User: The target is a bacterial STAS domain-containing protein.

Target sequence: MSFKLENHENAKVVTVTESIFFDAVQDFDSAVQQAEEAGAKTVIIDLAGVEMICSSAITTIVKHHMSLQKSGNKLVIAGCNESVMKIMQLLGLNKLMTFADDLPAALKL

Starting minibinder: NDEELDVDVEGLTPLELLELVIQLLREGVSPRSVRRVIRRALRNMSPEERRQFFEFFRYFRENGLIDLPFDEEDEEQ

Computed backbone of the complex, before any changes:
Amino acid sequence: MSFKLENHENAKVVTVTESIFFDAVQDFDSAVQQAEEAGAKTVIIDLAGVEMICSSAITTIVKHHMSLQKSGNKLVIAGCNESVMKIMQLLGLNKLMTFADDLPAALKL
Amino acid sequence: NDEELDVDVEGLTPLELLELVIQLLREGVSPRSVRRVIRRALRNMSPEERRQFFEFFRYFRENGLIDLPFDEEDEEQ
């Protein structure tokens, strides 16, 4: 299973254990949706295990960011490697979303 | 001067088109030329893909990441 959903005090953490390719994006979307519906004030997507990310997964992240923002809730992206962060920066997402170096840092937000 | 760009837009997803738009604007491509690229790409998209593109485009523009006037009414220009 490529996704793991964990409860932390005031956050739901979606951990991605391997790079997301096109056919796994629906399962990724469902995992993030479950975290959002659980009513947590903060949803954290932990990408520390992700070497590469496809555009469909980024689309999913942006979609959920917009939905959470409308609900007054927060999305934090943790653990992006240099390659993934460059893609996020090309789109300017570093200016729209909250990024943390790792899961422990994300949990302090 | 409006040159038509020789840019391949076939098969782009909405987010990939958005990325291309951002890149073209950063490279100094004229707004008119960028709008033509968008129109060309949108012709190959489903109605749902077009809706997703404009949702993202409007959001990015509202947040200052894209400085290009364009909306669904301009699609036919």

Advisor: Every structure and binding outcome discussed here is a computational prediction, not a measurement.

User: What happens with aspartate in place of the binder's Glu16, tryptophan in place of Ile22 and leucine in place of Phe60?

Advisor: This candidate is a poorer predicted binder than the start, so it is dropped. Glu16 hydrogen-bonds to the target's Ser55, while Ile22 rests on target Leu91 and Phe60 on target Leu93 and Leu96. With the replacements, the model cannot place the binder reliably, and none can be blamed individually.

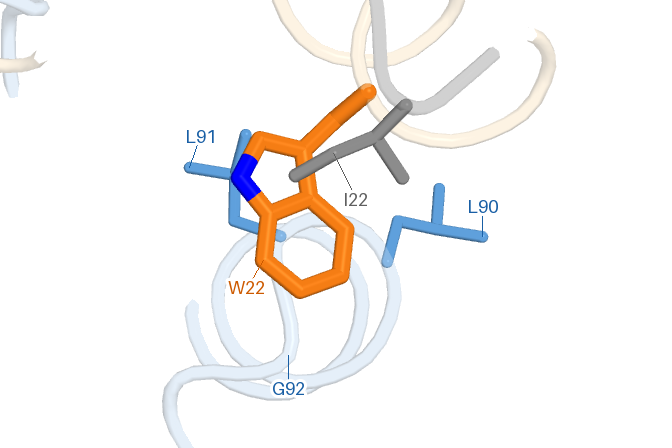
Tryptophan (orange) replaces Ile22 (gray) near the target's Leu90, Leu91 and Gly92 (blue). These views use one predicted model apiece and draw its polar contacts as dashes; the text counts only contacts that most of the models share.

User: And histidine in place of the binder's Gln52?

Advisor: The candidate is less likely to bind, by the model, and the starting design stays. Gln52, on helix 3, only grazes the target's Thr59, yet histidine leaves the binding position uncertain. So faint a contact does not explain the loss.

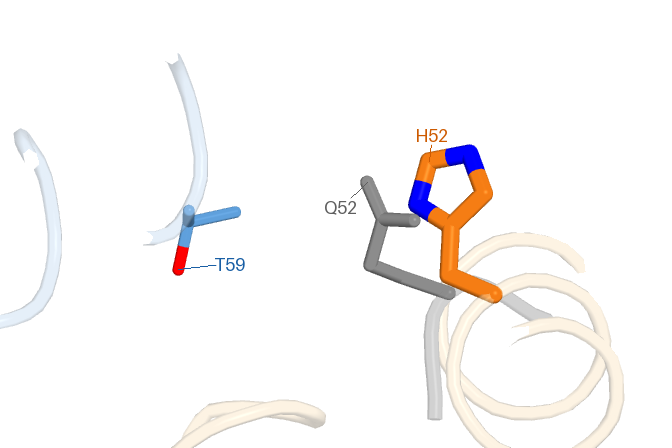
Histidine replaces Gln52 near target Thr59.

User: What about tyrosine in place of Leu15, with glutamate in place of Phe56?

Advisor: The pair is computed to be unfavorable. Leu15, on the binder's helix 1, nestles against target Ser55, Ile58, Thr59 and Leu91, and Phe56 covers target Thr59, Val62 and Met66. No dependable complex emerges afterward. Tyrosine may be too bulky, or glutamate's charge may clash with a largely nonpolar surface.

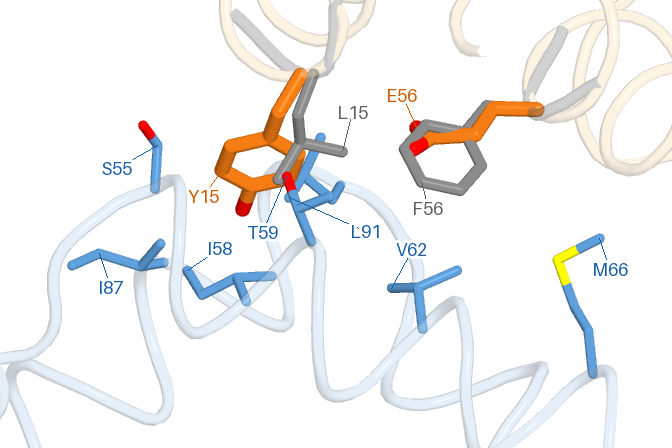
Tyr15 and Glu56, overlaid on the earlier pose, appear with target Ser55, Ile58, Thr59, Val62, Met66 and Leu91.

User: How does arginine in place of Ile22 fare?

Advisor: It gives a better predicted binder and becomes the best design so far. Isoleucine simply leans on the target's Leu91, whereas arginine hydrogen-bonds to the backbone of target Leu90 and Leu91. These lie at the end of a helix, where exposed carbonyl oxygens plausibly welcome a positive hydrogen-bond donor. Meanwhile, the binder's Thr13 takes over from Glu16 in bonding to target Ser55.

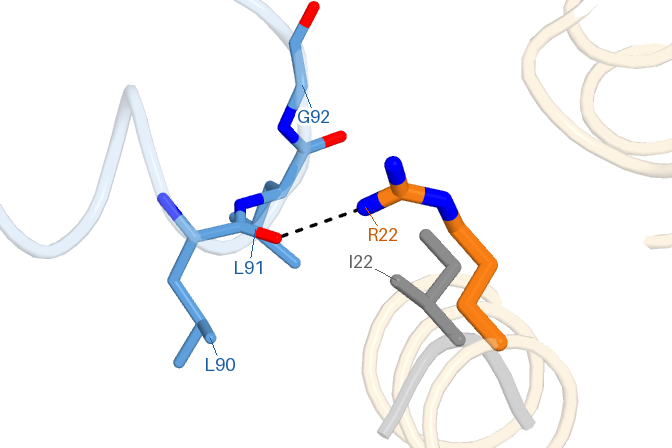
Arginine replaces Ile22 beside target Leu90, Leu91 and Gly92.

User: Suppose that design gets glutamine in place of Glu19 and tyrosine in place of Leu65.

Advisor: By the model, it becomes much less likely to bind, so neither replacement is kept. Glu19 lies against target Leu90 and Leu91, and Leu65, in a binder loop, against target Lys95 and Leu96. The new arrangement is unresolved. Glutamine preserves the size of glutamate, which makes the larger tyrosine a suspect, but the effects cannot be separated.

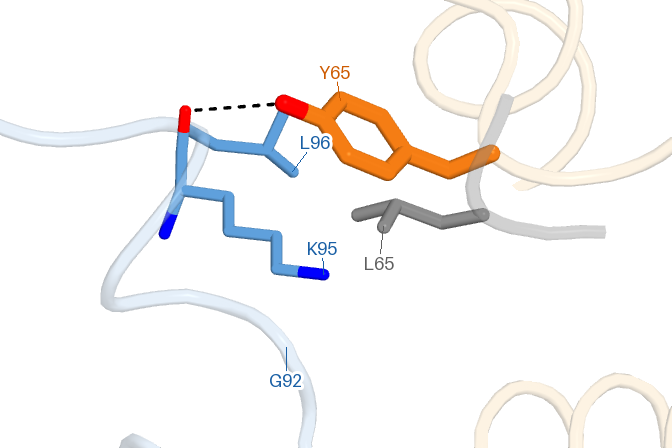
Tyrosine replaces Leu65 near target Gly92, Lys95 and Leu96.

User: What of leucine in place of Arg22, plus lysine in place of Phe60?

Advisor: This is a far poorer predicted binder, and it is set aside. Leucine's side chain cannot make arginine's hydrogen bonds, and lysine brings a charge to where Phe60 meets the target's Leu93 and Leu96. Either could contribute to the model's failure to settle on a complex.

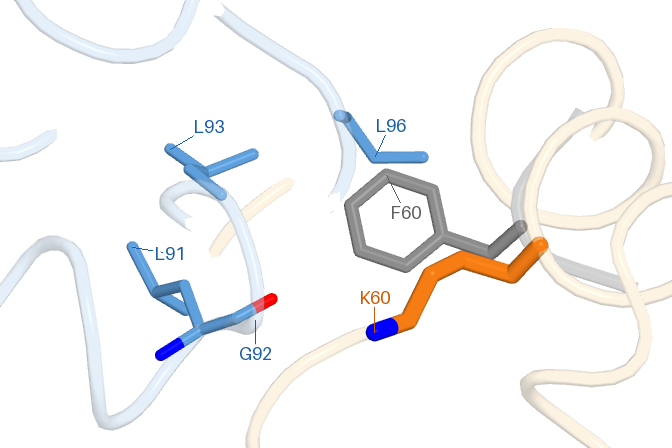
Lys60, in place of phenylalanine and overlaid on the earlier pose, appears with target Leu91, Gly92, Leu93 and Leu96.

User: And proline in place of Leu65?

Advisor: That replacement is computed to be strongly unfavorable. The leucine's contacts with target Lys95 and Leu96 give way to an uncertain docking. Proline has less reach and constrains the backbone, so it may both remove packing and reshape the binder's loop.

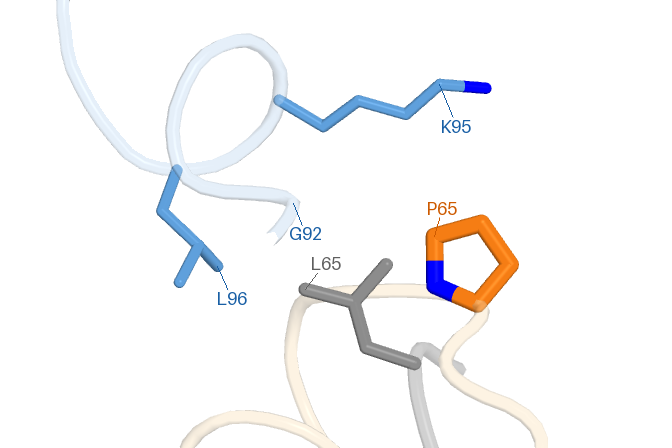
Proline replaces Leu65 near target Gly92, Lys95 and Leu96.

User: What does isoleucine in place of Phe56 do?

Advisor: It makes the candidate less likely to bind, by the model, so phenylalanine stays for now. The ring spans the target's Thr59, Val62 and Met66, and with isoleucine no trustworthy placement is found. In this setting, the smaller side chain may cover too little of that surface.

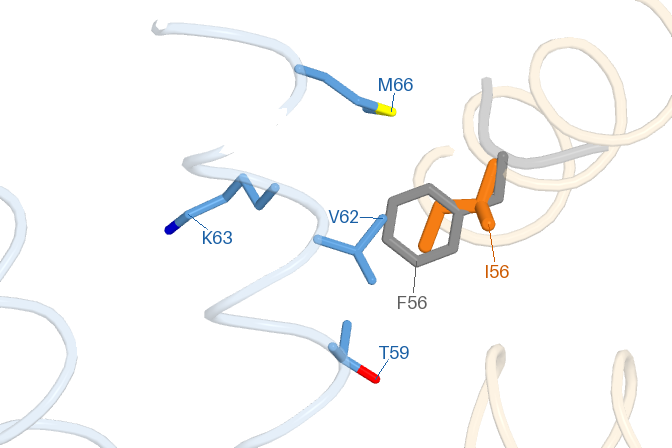
Isoleucine replaces Phe56 opposite target Thr59, Val62, Lys63 and Met66.

User: What about leucine in place of Arg22 on its own?

Advisor: The result is a poorer predicted binder, and Arg22 is retained. Leucine touches the target's Leu91, as the original isoleucine does, but gives up the backbone hydrogen bonds to target Leu90 and Leu91. The loss is milder than when Lys60 accompanies it, which suggests the lysine does harm of its own.

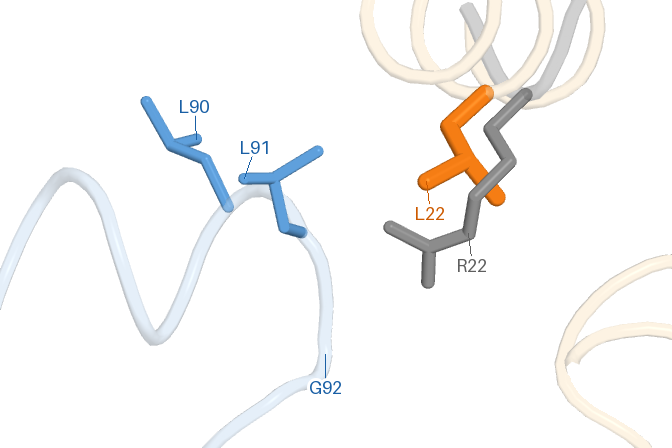
Leucine replaces Arg22 beside target Leu90, Leu91 and Gly92.

User: And aspartate in place of Gln52?

Advisor: The model rates this candidate more likely to bind, making it the best design so far. Glutamine rests on the target's Thr59, while aspartate forms a salt bridge with target Lys63. That pairing probably explains the gain, since neither glutamine nor histidine offers a negative charge. The binder's Phe56 now also touches that lysine, and Glu16 regains its bond to target Ser55.

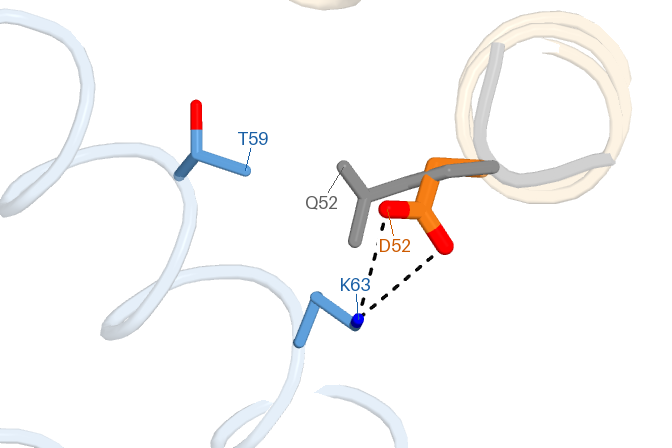
Aspartate replaces Gln52 near target Thr59 and Lys63.

User: How does that design take glutamine in place of Arg22?

Advisor: The replacement is computed to be unfavorable and is not kept. The local contacts hardly explain why: arginine only brushes target Leu90, Leu91 and Gly92 in this design, whereas glutamine touches Leu91 and hydrogen-bonds to its backbone. However, the binder's Glu16 loses target Ser55, and its Leu65 loses target Lys95. Arginine's charge or length may matter beyond hydrogen bonding.

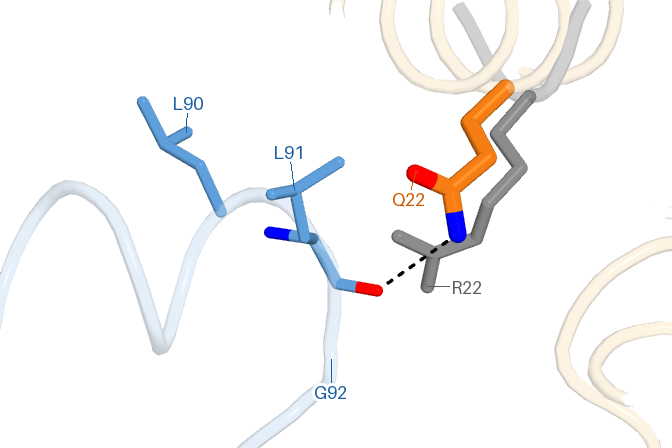
Glutamine replaces Arg22 beside target Leu90, Leu91 and Gly92.

User: What happens with glutamate in place of Phe60?

Advisor: The candidate is far less likely to bind, by the model. Phe60 sits on the target's Leu93 and Leu96, and with glutamate there the binder has no convincing docked position. Together with the lysine result, this suggests that the leucine patch tolerates neither charge.

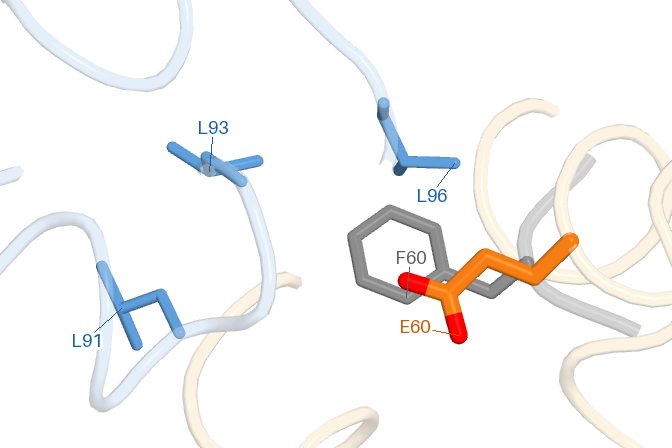
Glutamate replaces Phe60 facing target Leu91, Leu93 and Leu96.

User: And methionine in place of the binder's Asn63?

Advisor: It yields a poorer predicted binder, so asparagine remains. Both side chains lie against the target's Leu96, and the contacts leave the difference unexplained. A more hydrophobic residue is evidently not always favored next to a leucine.

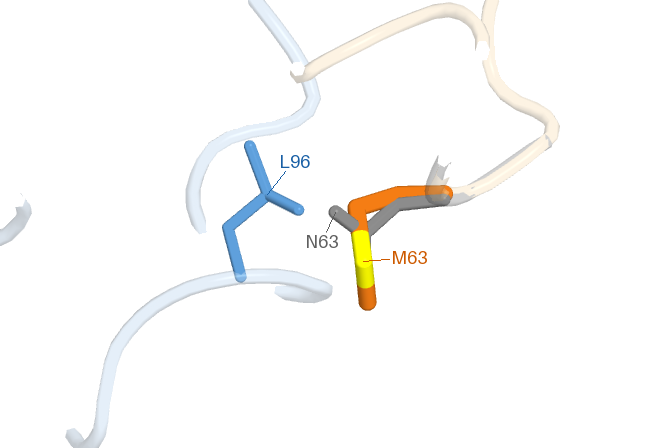
Methionine replaces Asn63 beside target Leu96.

User: What about isoleucine in place of Leu15, with proline in place of Leu65?

Advisor: Together they are computed to be highly unfavorable, and both are discarded. Beforehand, Leu15 contacts target Ile58, Thr59 and Val62, and Leu65 contacts target Gly92, Lys95 and Leu96. Afterward, the complex is too uncertain to read. Proline alone causes a large predicted loss, so this says little about Ile15.

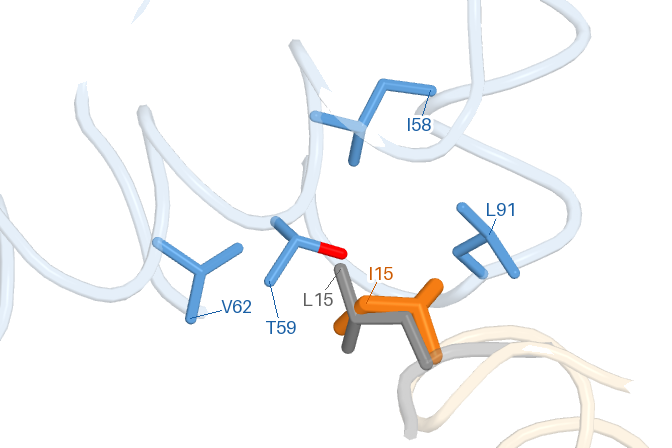
Isoleucine replaces Leu15 near target Ile58, Thr59, Val62 and Leu91.

User: Suppose we put aspartate in place of Thr13, isoleucine in place of Leu15 and isoleucine in place of Phe56.

Advisor: This candidate is a better predicted binder, and all three carry forward in the best design so far. Asp13, in a binder loop, keeps threonine's hydrogen bond to target Ser55 and adds one to the backbone of target Ser56. Ile15 holds target Ile58 and Thr59, trading Val62 for Ser55 and Leu91. Ile56 retains only target Val62, and the binder's Leu65 slips off target Lys95. Since Ile56 alone is unfavorable in an earlier design, its companions may compensate, but the credit cannot be assigned.

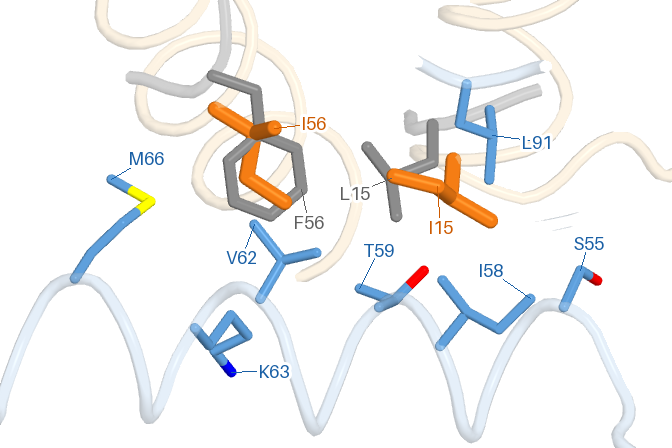
Isoleucines replace Leu15 and Phe56 along target Ser55, Ile58, Thr59, Val62, Lys63, Met66 and Leu91.

User: What of lysine in place of Ile15, tyrosine in place of Glu19 and glutamate in place of Arg22?

Advisor: By the model, this combination is much less likely to bind, and it is dropped. All three original residues contact the target's Leu91, and their replacements produce no reliable fit. Lysine puts a charge by target Ile58, tyrosine adds bulk, and glutamate cannot donate arginine's hydrogen bonds to the target backbone. Any of these could be responsible.

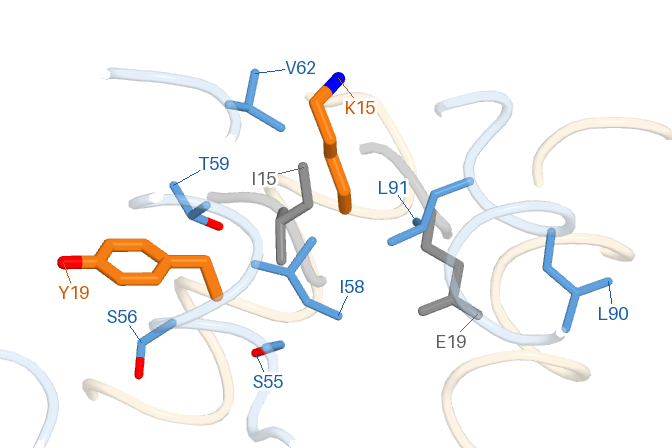
Lysine replaces Ile15 and tyrosine replaces Glu19 near target Ser55, Ile58, Thr59, Leu90 and Leu91.

User: And histidine in place of Pro14, tyrosine in place of Ile15 and asparagine in place of Leu65?

Advisor: The predicted binder is much poorer, so the best design so far stands. Pro14 scarcely meets the target's Thr59, but Ile15 fits against target Ser55, Ile58, Thr59 and Leu91, and Leu65 against target Gly92 and Leu96. The candidate's placement is in doubt. Crowding at 15 or lost nonpolar contact at 65 is plausible, though neither is isolated.

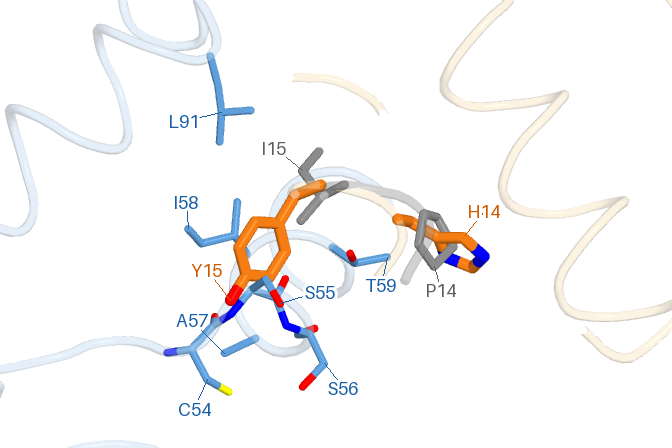
Tyr15 and His14, overlaid on the earlier pose, appear with target Ser55, Ser56, Ile58, Thr59 and Leu91.

User: How about isoleucine in place of Glu19, with phenylalanine in place of Met45?

Advisor: The pair is computed to be favorable and is kept. Ile19 meets the target's Leu90 and Leu91, as glutamate does, but plausibly suits them better by being nonpolar. Binder position 45, in a loop, has no lasting target contact either way, though an indirect effect is possible. The binder's Asp52 gains target Thr59, and Phe60 gains target Leu91. On the other hand, Asp13 loses its bond to target Ser56, Glu16 leaves target Ser55, and Arg22 approaches the similarly charged target Lys95.

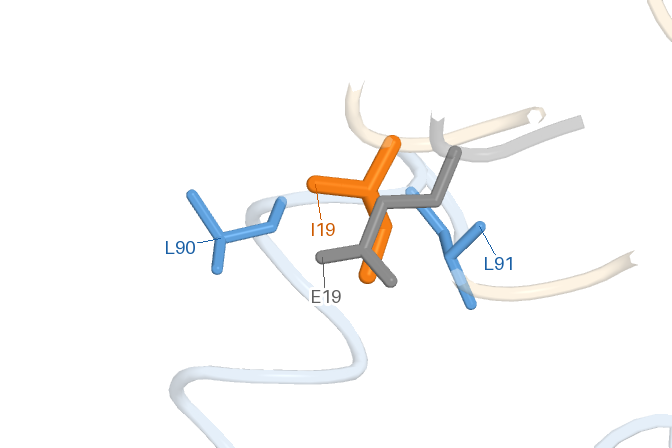
Isoleucine replaces Glu19 against target Leu90 and Leu91.

User: Which design is best overall?

Advisor: That last candidate, a far better predicted binder than the start, with a confidently modelled interface. It carries Asp13, Ile15, Ile19, Arg22, Phe45, Asp52 and Ile56.

Final sequence: NDEELDVDVEGLDPIELLILVRQLLREGVSPRSVRRVIRRALRNFSPEERRDFFEIFRYFRENGLIDLPFDEEDEEQ

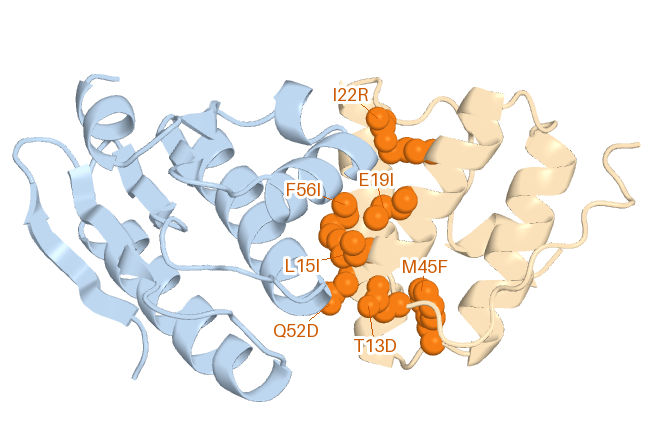
The final complex shows the target in pale blue and the binder in pale orange, with side chains that differ from the start as orange spheres.

User: What does this target want from a binder?

Advisor: The predictions favor a nonpolar center with well-placed polar partners around it. On binder helix 1, that means compact hydrophobic residues at 15 and 19, covering target Ile58, Leu90 and Leu91, and arginine at 22, reaching the backbone of those leucines. Just before the helix, Asp13 bonds to target Ser55. The support for Asp13, Ile15 and Ile19 comes from combined replacements.

On binder helix 3, they favor aspartate at 52 for target Lys63, a hydrophobic residue at 56 for target Val62, and phenylalanine at 60 for target Leu91, Leu93 and Leu96. The binder's Asn63 and Leu65 also flank target Leu96. Its Tyr59 hydrogen-bonds to target His65 and Gln69, and its Glu55 rests on target Met66, though neither is varied here.

The predictions argue most clearly against charge at binder position 60 and proline at 65, and also against leucine or glutamine at 22, histidine at 52 and methionine at 63. Tyrosine or lysine at 15 and glutamate at 56 look risky too, but appear only alongside other replacements.